Q: The target is mannose-specific lectin 3 from Crocus vernus, a bulb-type lectin domain: RNVLFSSQVMYDNAQLATRDYSLVMRDDCNLVLTKGSKTNIVWESGTSGRGQHCFMRLGHSGELDITDDRLNTVFVSNTVGQEGDYVLILQINGQAVVYGPAVWST

The starting antibody Fv, numbered sequentially along each chain, is: VH: EVQLVQSGAEVKKPGASVKVSCKASGYTSAYPITHWVRQAPGQGLEWIGGIDPKSGRTFYRRKFQGRVTMTADTSTSTVYMELSSLRSEDTAVYYCARESEDIPLVLYYWGQGTLVTVSS VL: DVQVTQSPSSLSASVGDRVTITCRSSQSIDKGKRPYFFSWYLHKPGKAPQLLIYEASRRASGVPDRFSGSGSGTDFTLTISSLQPEDFATYYCQQHSVFISTFGQGTKVEIK

Backbone model:
Amino acid sequence: RNVLFSSQVMYDNAQLATRDYSLVMRDDCNLVLTKGSKTNIVWESGTSGRGQHCFMRLGHSGELDITDDRLNTVFVSNTVGQEGDYVLILQINGQAVVYGPAVWST
Amino acid sequence: EVQLVQSGAEVKKPGASVKVSCKASGYTSAYPITHWVRQAPGQGLEWIGGIDPKSGRTFYRRKFQGRVTMTADTSTSTVYMELSSLRSEDTAVYYCARESEDIPLVLYYWGQGTLVTVSS
Amino acid sequence: DVQVTQSPSSLSASVGDRVTITCRSSQSIDKGKRPYFFSWYLHKPGKAPQLLIYEASRRASGVPDRFSGSGSGTDFTLTISSLQPEDFATYYCQQHSVFISTFGQGTKVEIK
């Protein structure tokens, strides 16, 4: 699975994956994008050890945040879009991108 | 539709333990976190903790740490809560509640409740 | 732990009245942007609780549009625009994360 919809969360080493790319919300509170192996980090939030029991959430404004179990904000993308539905996609080119808001549906 | 069915009422003495079951029925392609909430007579709702059935990871409110154990059996779609060293103030209706696959973090599906009476 | 204070503890109202219930949290996790971790429940004696509002303002499936939620930061409100006979119940707010949850003490809505 390579998509995360708005309101959804990742925690406890949950991942998005496509090809040999993996975006992992590690249980050490670091959000990490790897290529090929767990040790080949190509991007990270840089928040290892910054909280306990962290989870990452995609909001309805397109903002990504990481929150610990004391409800402290550990990371925020500082992006604000219109209220709506968004999707985080780990693309086959290895980029993790937030798209939205949705403009048409059946 | 997901339905949560809990085990029947229990009467216990102080110092005993109780184990309440919560079985999910209906279609589900995921095993969302199952939570336990209780309501003592004349009181509001009180969150006890939760379990992620896939990993077995548990999260307990500090008040219950050391007295509560939650377990899951994914083969039967059943979650259990065991509360030990019972006291009269543990008399309550105990609910299991499950998150929705589509709307995580909220208590979307609720069991019918299990009355646990602790009599001295 | 996060504290959530709900008011009033009870209220009396007639069918057709507009009802407002408030909750105040000791802590804000969204810094005033989006209150993703705030929800409202309805509870009738002898029945299981029912989710009404999630993410402070979104109605759960099947919840009538007379129920609305608002608020951000530490202050949150549930409004029932025109009270119906089936709406006499106890209402609870909840602030939550993946790993920790706190309910308000409840607001009992009674028939006048």
């Amino acid at each position: 699975r390579n998509v995360l919809f708005s309101s959804q969360v990742m925690y406890d080493n949950a991942q998005l994956a496509t090809r040999d790319y993996s975006l992992v919300m590690r249980d050490d509170c670091n959000l990490v994008l790897t290529k090929g192996s767990k040790t080949n980090i190509v991007w990270e939030s840089g928040t290892s050890g910054r909280g306990q029991h962290c989870f990452m959430r995609l909001g309805h404004s397109g903002e990504l945040d990481i929150t610990d179990d004391r409800l402290n904000t550990v990371f925020v993308s500082n992006t604000v879009g219109q209220e709506g539905d968004y999707v985080l996609i780990l693309q086959i080119n290895g980029q993790a991108v937030v798209y939205g808001p949705a403009v048409w549906s059946t | 539709e997901v339905q949560l069915v809990q085990s029947g009422a229990e009467v216990k003495k102080p110092g005993a333990s109780v184990k309440v079951s919560c079985k999910a029925s209906g279609y589900t392609s995921a095993y969302p976190i199952t939570h336990w909430v209780r309501q003592a007579p004349g009181q509001g709702l009180e969150w006890i903790g939760g379990i992620d059935p896939k990993s077995g990871r548990t999260f307990y409110r500090r008040k219950f740490q050391g007295r509560v154990t939650m377990t899951a059996d994914t083969s039967t779609s059943t979650v259990y809560m065991e509360l030990s060293s019972l006291r009269s103030e543990d008399t309550a209706v105990y609910y299991c509640a499950r998150e929705s696959e589509d709307i995580p973090l909220v208590l979307y599906y609720w069991g019918q409740g299990t009355l646990v009476t602790v009599s001295s | 732990d996060v504290q959530v204070t709900q008011s009033p503890s009870s209220l009396s109202a007639s069918v057709g009245d507009r009802v407002t219930i408030t909750c105040r949290s000791s802590q804000s996790i969204d810094k005033g942007k989006r209150p993703y971790f705030f929800s409202w429940y309805l509870h009738k004696p002898g029945k299981a609780p029912q989710l009404l509002i999630y993410e402070a303002s979104r109605r759960a499936s099947g919840v009538p549009d007379r129920f609305s939620g608002s608020g951000s930061g530490t202050d949150f409100t549930l409004t029932i625009s025109s009270l119906q006979p089936e709406d006499f119940a106890t209402y609870y707010c909840q602030q939550h994360s993946v790993f920790i949850s706190t309910f308000g003490q409840g607001t009992k809505v009674e028939i006048k």

A: All structures and changes in binding here are computed predictions, not measurements.

Q: Binder residues carry HC (heavy chain) or LC (light chain); unlabelled ones are the target's. Round one is LC Lys33Met, at a lysine with no stable target contact. What happens?

A: It is predicted to be harmless. Methionine rests against Asp65 and Thr67, apparently to little benefit, so the starting design remains the baseline.

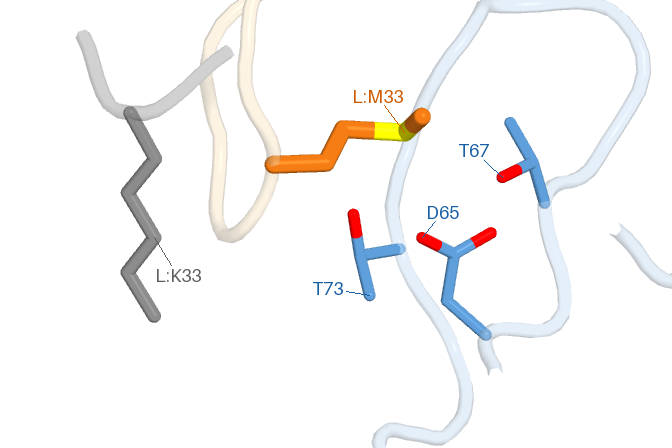
LC Lys33Met near target Asp65, Thr67 and Thr73, with the old side chain gray, the new orange and the target blue. Each close-up shows one of several predicted models, with close polar atoms joined by dashes; the description keeps to bonds found in a majority of the models.

Q: What about LC Ile29Leu + LC Tyr36Phe, at residues touching Leu71 and Arg57 respectively?

A: Predicted binding hardly changes, and the baseline stays. Both replacements keep those partners, as might be expected of conservative mutations.

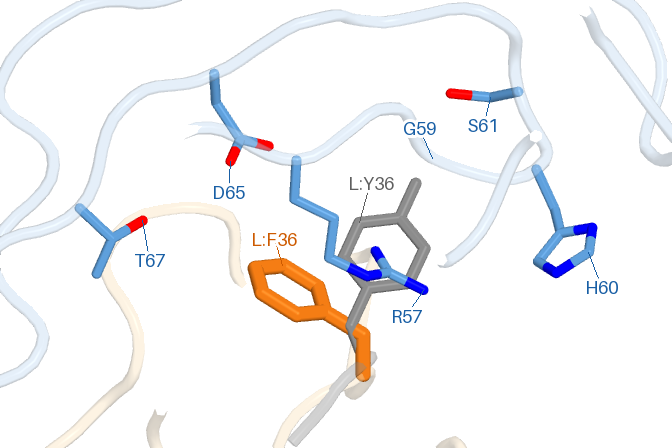
LC Tyr36Phe with target Arg57, His60 and Asp65.

Q: Next is LC Tyr36Phe + LC Ser97Leu + LC Ile100Arg. The tyrosine meets Arg57, the serine Phe55 and Leu71, and the isoleucine Asp69.

A: This is slightly superior by the score and becomes the baseline. Phenylalanine keeps Arg57, leucine lies against Leu71, and arginine hydrogen-bonds to the Asp69 backbone. Hydrophobic packing and that bond may outweigh a lost hydrogen bond from HC Asp52 to Tyr11, though no single mutation can be credited.

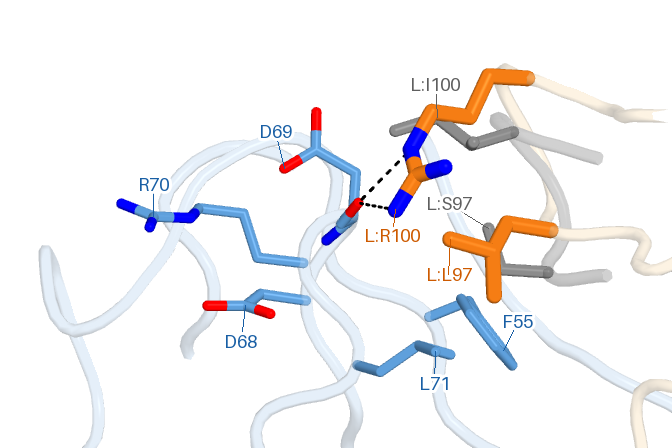
LC Ser97Leu + LC Ile100Arg with target Phe55, Asp69 and Leu71.

Q: And HC Lys54Asn + HC Leu105Phe? The lysine has no regular partner, while the leucine touches Val9.

A: The predicted effect is neutral, so neither is kept. Asparagine stays unengaged, and phenylalanine reaches both Val9 and Phe55. The binder shifts and loses contacts with Gln8, so gains and losses may cancel.

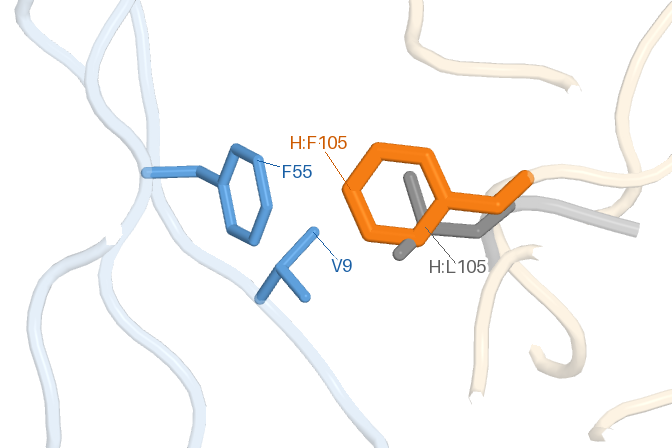
HC Leu105Phe with target Val9 and Phe55.

Q: In LC Phe37Met + LC Phe99Tyr, the first ring starts against Phe55, the second against Tyr11, Asp12 and His53. How does that fare?

A: It is about level by the score, leaving the baseline in place. Methionine only grazes Leu71, but tyrosine retains Tyr11 and His53, suggesting that either aromatic ring can serve there.

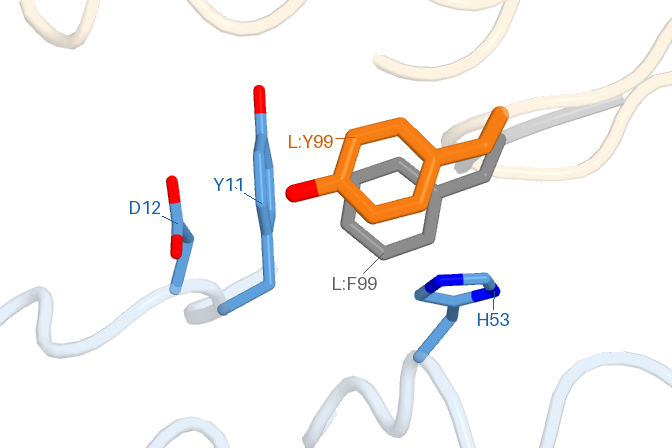
LC Phe99Tyr with target Tyr11, Asp12 and His53.

Q: Round six is HC Pro104Asp + LC Val98Ile. The proline sits against Ser7 and Gln8, the valine against Tyr11 and Phe55.

A: The pair is predicted to strengthen binding and is carried forward. Aspartate touches Gln8 and Val9, hydrogen-bonds to the Val9 backbone, and pairs its own backbone with that of Ser7. Isoleucine keeps both aromatic partners. Proline lacks a backbone NH, so replacing it plausibly allows better hydrogen bonding, although the larger isoleucine may contribute too.

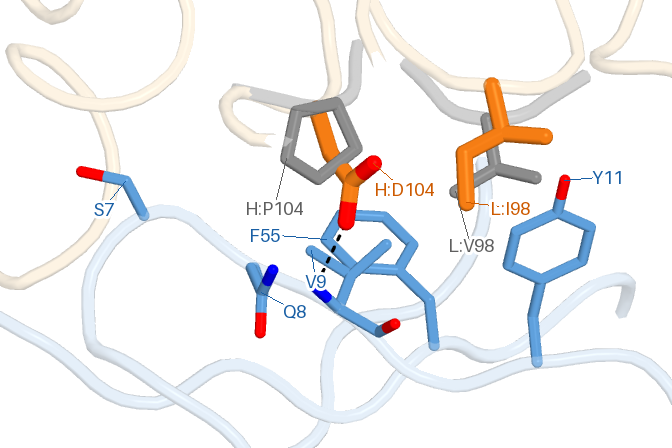
HC Pro104Asp + LC Val98Ile with target Ser7, Gln8, Val9, Tyr11 and Phe55.

Q: What does LC Ile98Gly do, given that isoleucine's contacts with Tyr11 and Phe55?

A: It is predicted to be harmless, but is not adopted. Glycine just brushes Phe55 and Leu71. The binder repositions, and a new salt bridge from LC Asp30 to target Arg57 may offset the lost packing.

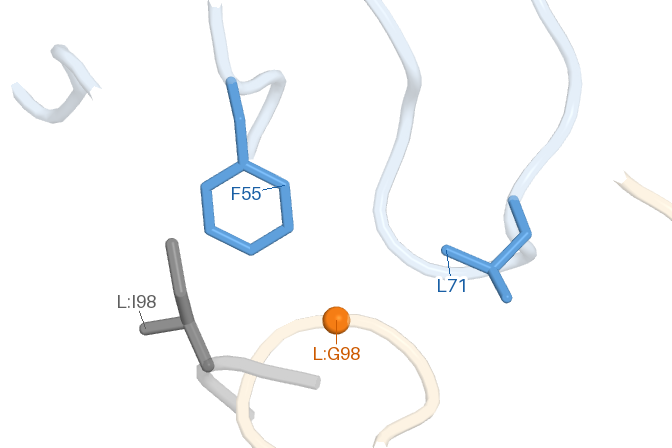
LC Ile98Gly with target Phe55 and Leu71.

Q: And LC Lys33Tyr + LC Ile98Gly? Here the lysine skims Asp65 and Thr73, and the isoleucine again meets Tyr11 and Phe55.

A: Together they are predicted to impair binding and are dropped. Tyrosine lies against Arg57, Asp65 and Thr67, hydrogen-bonding to the last, while glycine makes only faint contacts. Since glycine alone is tolerated, the tyrosine or the combination seems responsible, despite the added contacts.

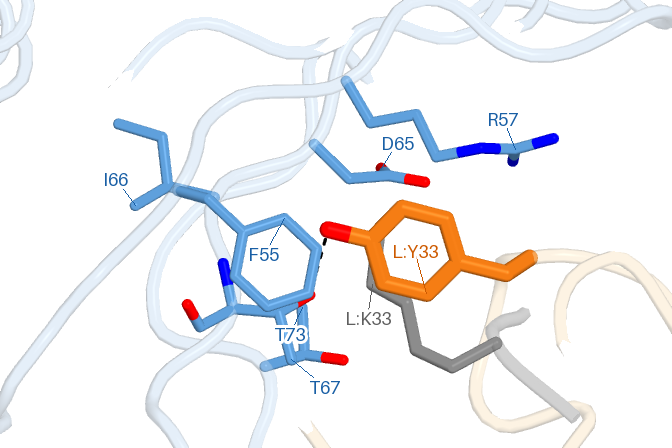
LC Lys33Tyr with target Arg57, Asp65 and Thr67.

Q: Round nine is LC Asp30Thr. The aspartate hydrogen-bonds to Thr73.

A: The predicted effect is positive, giving a new baseline. Threonine keeps that bond and adds one to the Leu71 backbone, while LC Gln27 settles against Leu71. A hydroxyl can donate a hydrogen bond where a carboxylate cannot, which may be part of the gain.

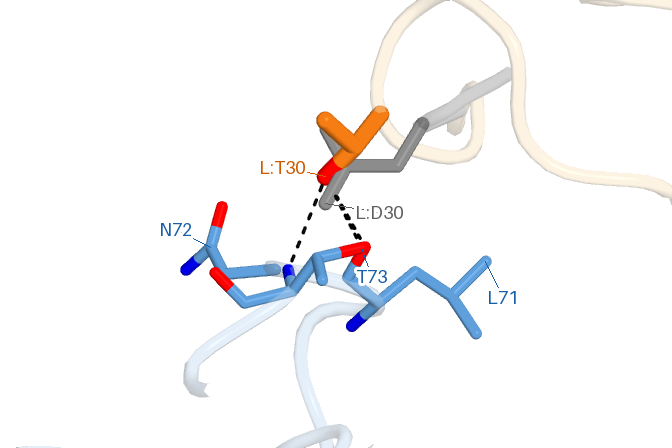
LC Asp30Thr with target Leu71, Asn72 and Thr73.

Q: What about LC Thr30Ser, at the threonine now bonded to Leu71 and Thr73?

A: That is predicted to weaken binding, so threonine stays. Serine holds no lasting contact, and LC Ile29 and LC Phe37 lose Leu71. A hydroxyl alone appears insufficient; threonine's methyl branch may orient it and steady the loop.

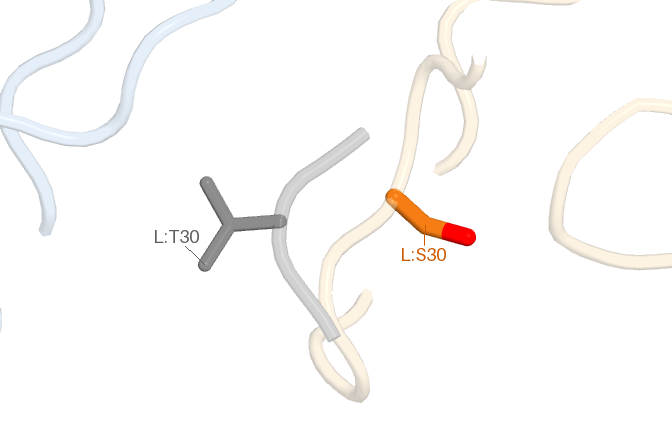
LC Thr30Ser, with no target residue near enough to draw.

Q: Next comes HC Arg57Lys + HC Ile103Tyr + LC Lys33Tyr. The arginine forms a salt bridge with Asp12 and a hydrogen bond with His53, the isoleucine touches Ser7, and the lysine now pairs with Glu63 and Asp65.

A: The set is inferior by the score and is discarded. HC Lys57 keeps His53 but loses Asp12, and neither tyrosine finds a steady partner. The lost salt bridges are a possible cause, though the mutations cannot be judged separately.

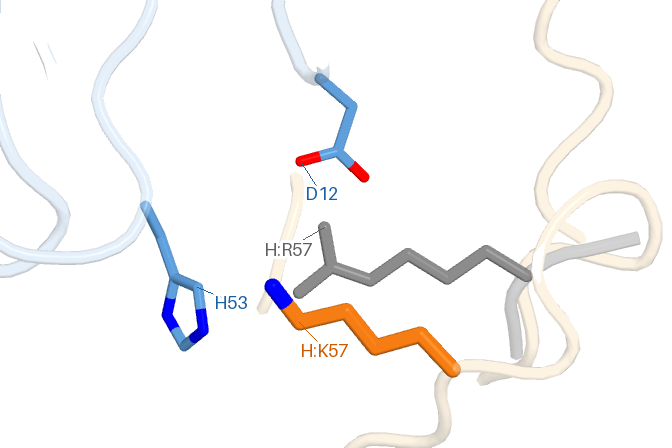
HC Arg57Lys with target Asp12 and His53.

Q: How about HC Arg57Lys + LC Lys33Tyr + LC Phe37Thr? The first two start with those same partners, and the phenylalanine touches Leu71.

A: Predicted binding is about unchanged, and the baseline stands. HC Lys57 now keeps the Asp12 salt bridge, tyrosine is unengaged, and threonine scarcely reaches Leu71. LC Arg34 gains a salt bridge with Asp65, perhaps standing in for LC Lys33.

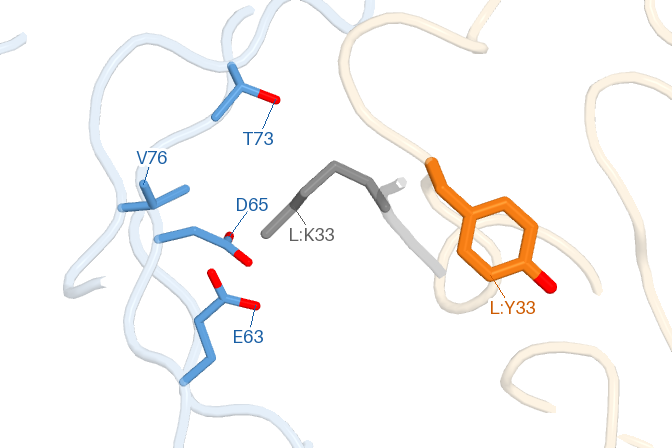
LC Lys33Tyr with target Glu63, Asp65, Thr73 and Val76.

Q: Round thirteen is HC Arg57Lys + HC Asp104Gly. The arginine holds Asp12 and His53; the aspartate engages Ser7, Gln8 and Val9.

A: The pair is predicted to be harmless and is not kept. Lysine preserves the Asp12 salt bridge, and glycine the backbone bond with Ser7, suggesting that the aspartate side chain is dispensable.

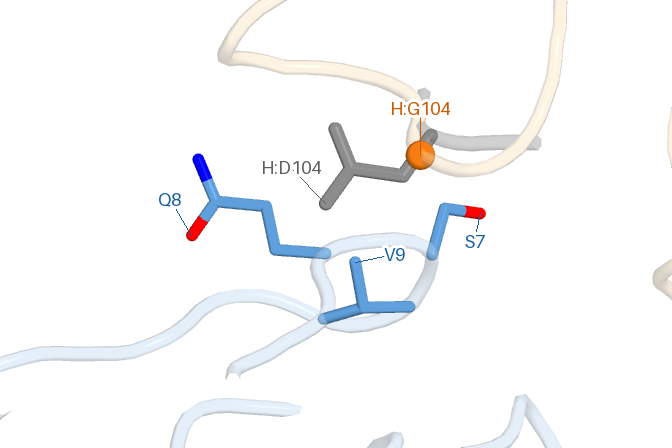
HC Asp104Gly with target Ser7, Gln8 and Val9.

Q: And LC Phe99Val, where the ring lies against Tyr11 and His53?

A: It is predicted to be harmful, so phenylalanine remains. Valine hardly reaches Tyr11, and HC Arg57 loses its salt bridge with Asp12. Valine is probably too short to cover this aromatic patch.

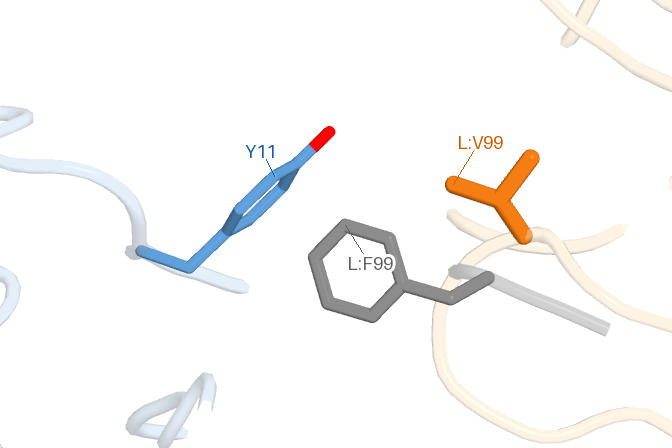
LC Phe99Val with target Tyr11.

Q: What of HC Asp104Gly + LC Lys33Tyr? The aspartate contacts Ser7, Gln8 and Val9, and the lysine pairs with Glu63 and Asp65.

A: This is predicted to improve binding and becomes the baseline. Glycine keeps the backbone bond with Ser7, while tyrosine only skims Thr67 and Thr73. The contacts do not explain the gain, and neither mutation's earlier combinations show one.

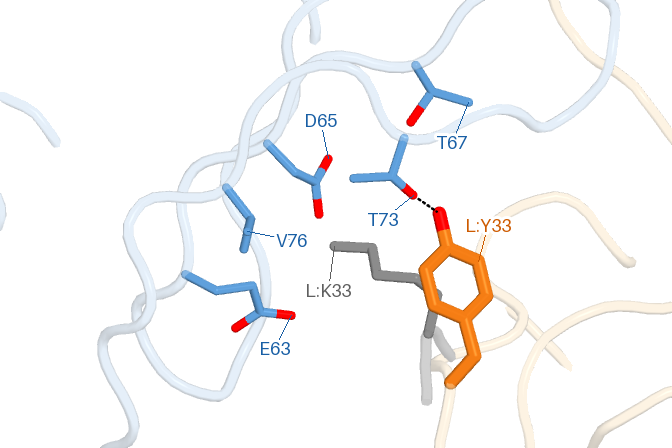
LC Lys33Tyr with target Glu63, Asp65, Thr67 and Thr73.

Q: Which design is best overall?

A: That latest baseline, which is far superior to the start by the score, with moderate confidence in its predicted interface. It carries HC Pro104Gly + LC Asp30Thr + LC Lys33Tyr + LC Tyr36Phe + LC Ser97Leu + LC Val98Ile + LC Ile100Arg.

Its sequence is: VH: EVQLVQSGAEVKKPGASVKVSCKASGYTSAYPITHWVRQAPGQGLEWIGGIDPKSGRTFYRRKFQGRVTMTADTSTSTVYMELSSLRSEDTAVYYCARESEDIGLVLYYWGQGTLVTVSS VL: DVQVTQSPSSLSASVGDRVTITCRSSQSITKGYRPFFFSWYLHKPGKAPQLLIYEASRRASGVPDRFSGSGSGTDFTLTISSLQPEDFATYYCQQHLIFRSTFGQGTKVEIK

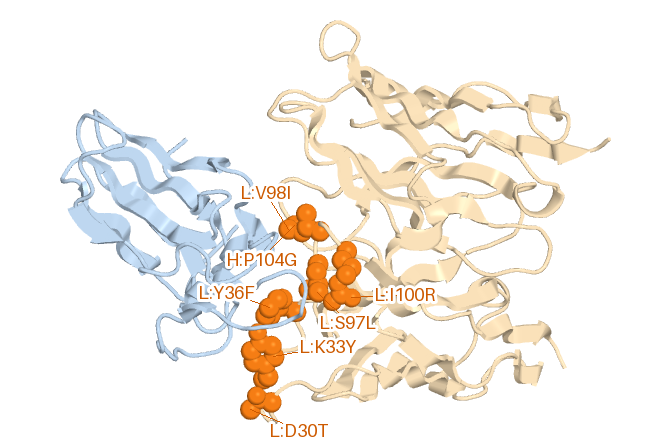
The final complex, with the target pale blue, the binder pale orange and mutated side chains as orange spheres.

Q: So what does this target want from a binder?

A: The predictions favor hydrophobic cover for Val9, Tyr11, Phe55 and Leu71, supplied by HC Ile33, HC Leu105 and LC Ile29, LC Phe36, LC Phe37, LC Leu97 and LC Ile98, with an aromatic ring at LC position 99. Around this they place complementary charges: HC Arg57 with Asp12, LC Arg34 with Glu63 and Asp65, LC Glu55 with target Arg57, and LC Arg58 with Glu83 and Asp85. Those three charged LC residues are never varied, so their value is inferred from contacts alone.

They also favor a backbone able to bond with Ser7 at HC position 104, and threonine at LC position 30, although its hydrogen bonds are not evident in the final interface. They argue against serine at LC position 30 and valine at LC position 99. Tyrosine at LC position 33 appears in designs with positive, neutral and negative predicted effects, so it is best judged together with the mutations that accompany it.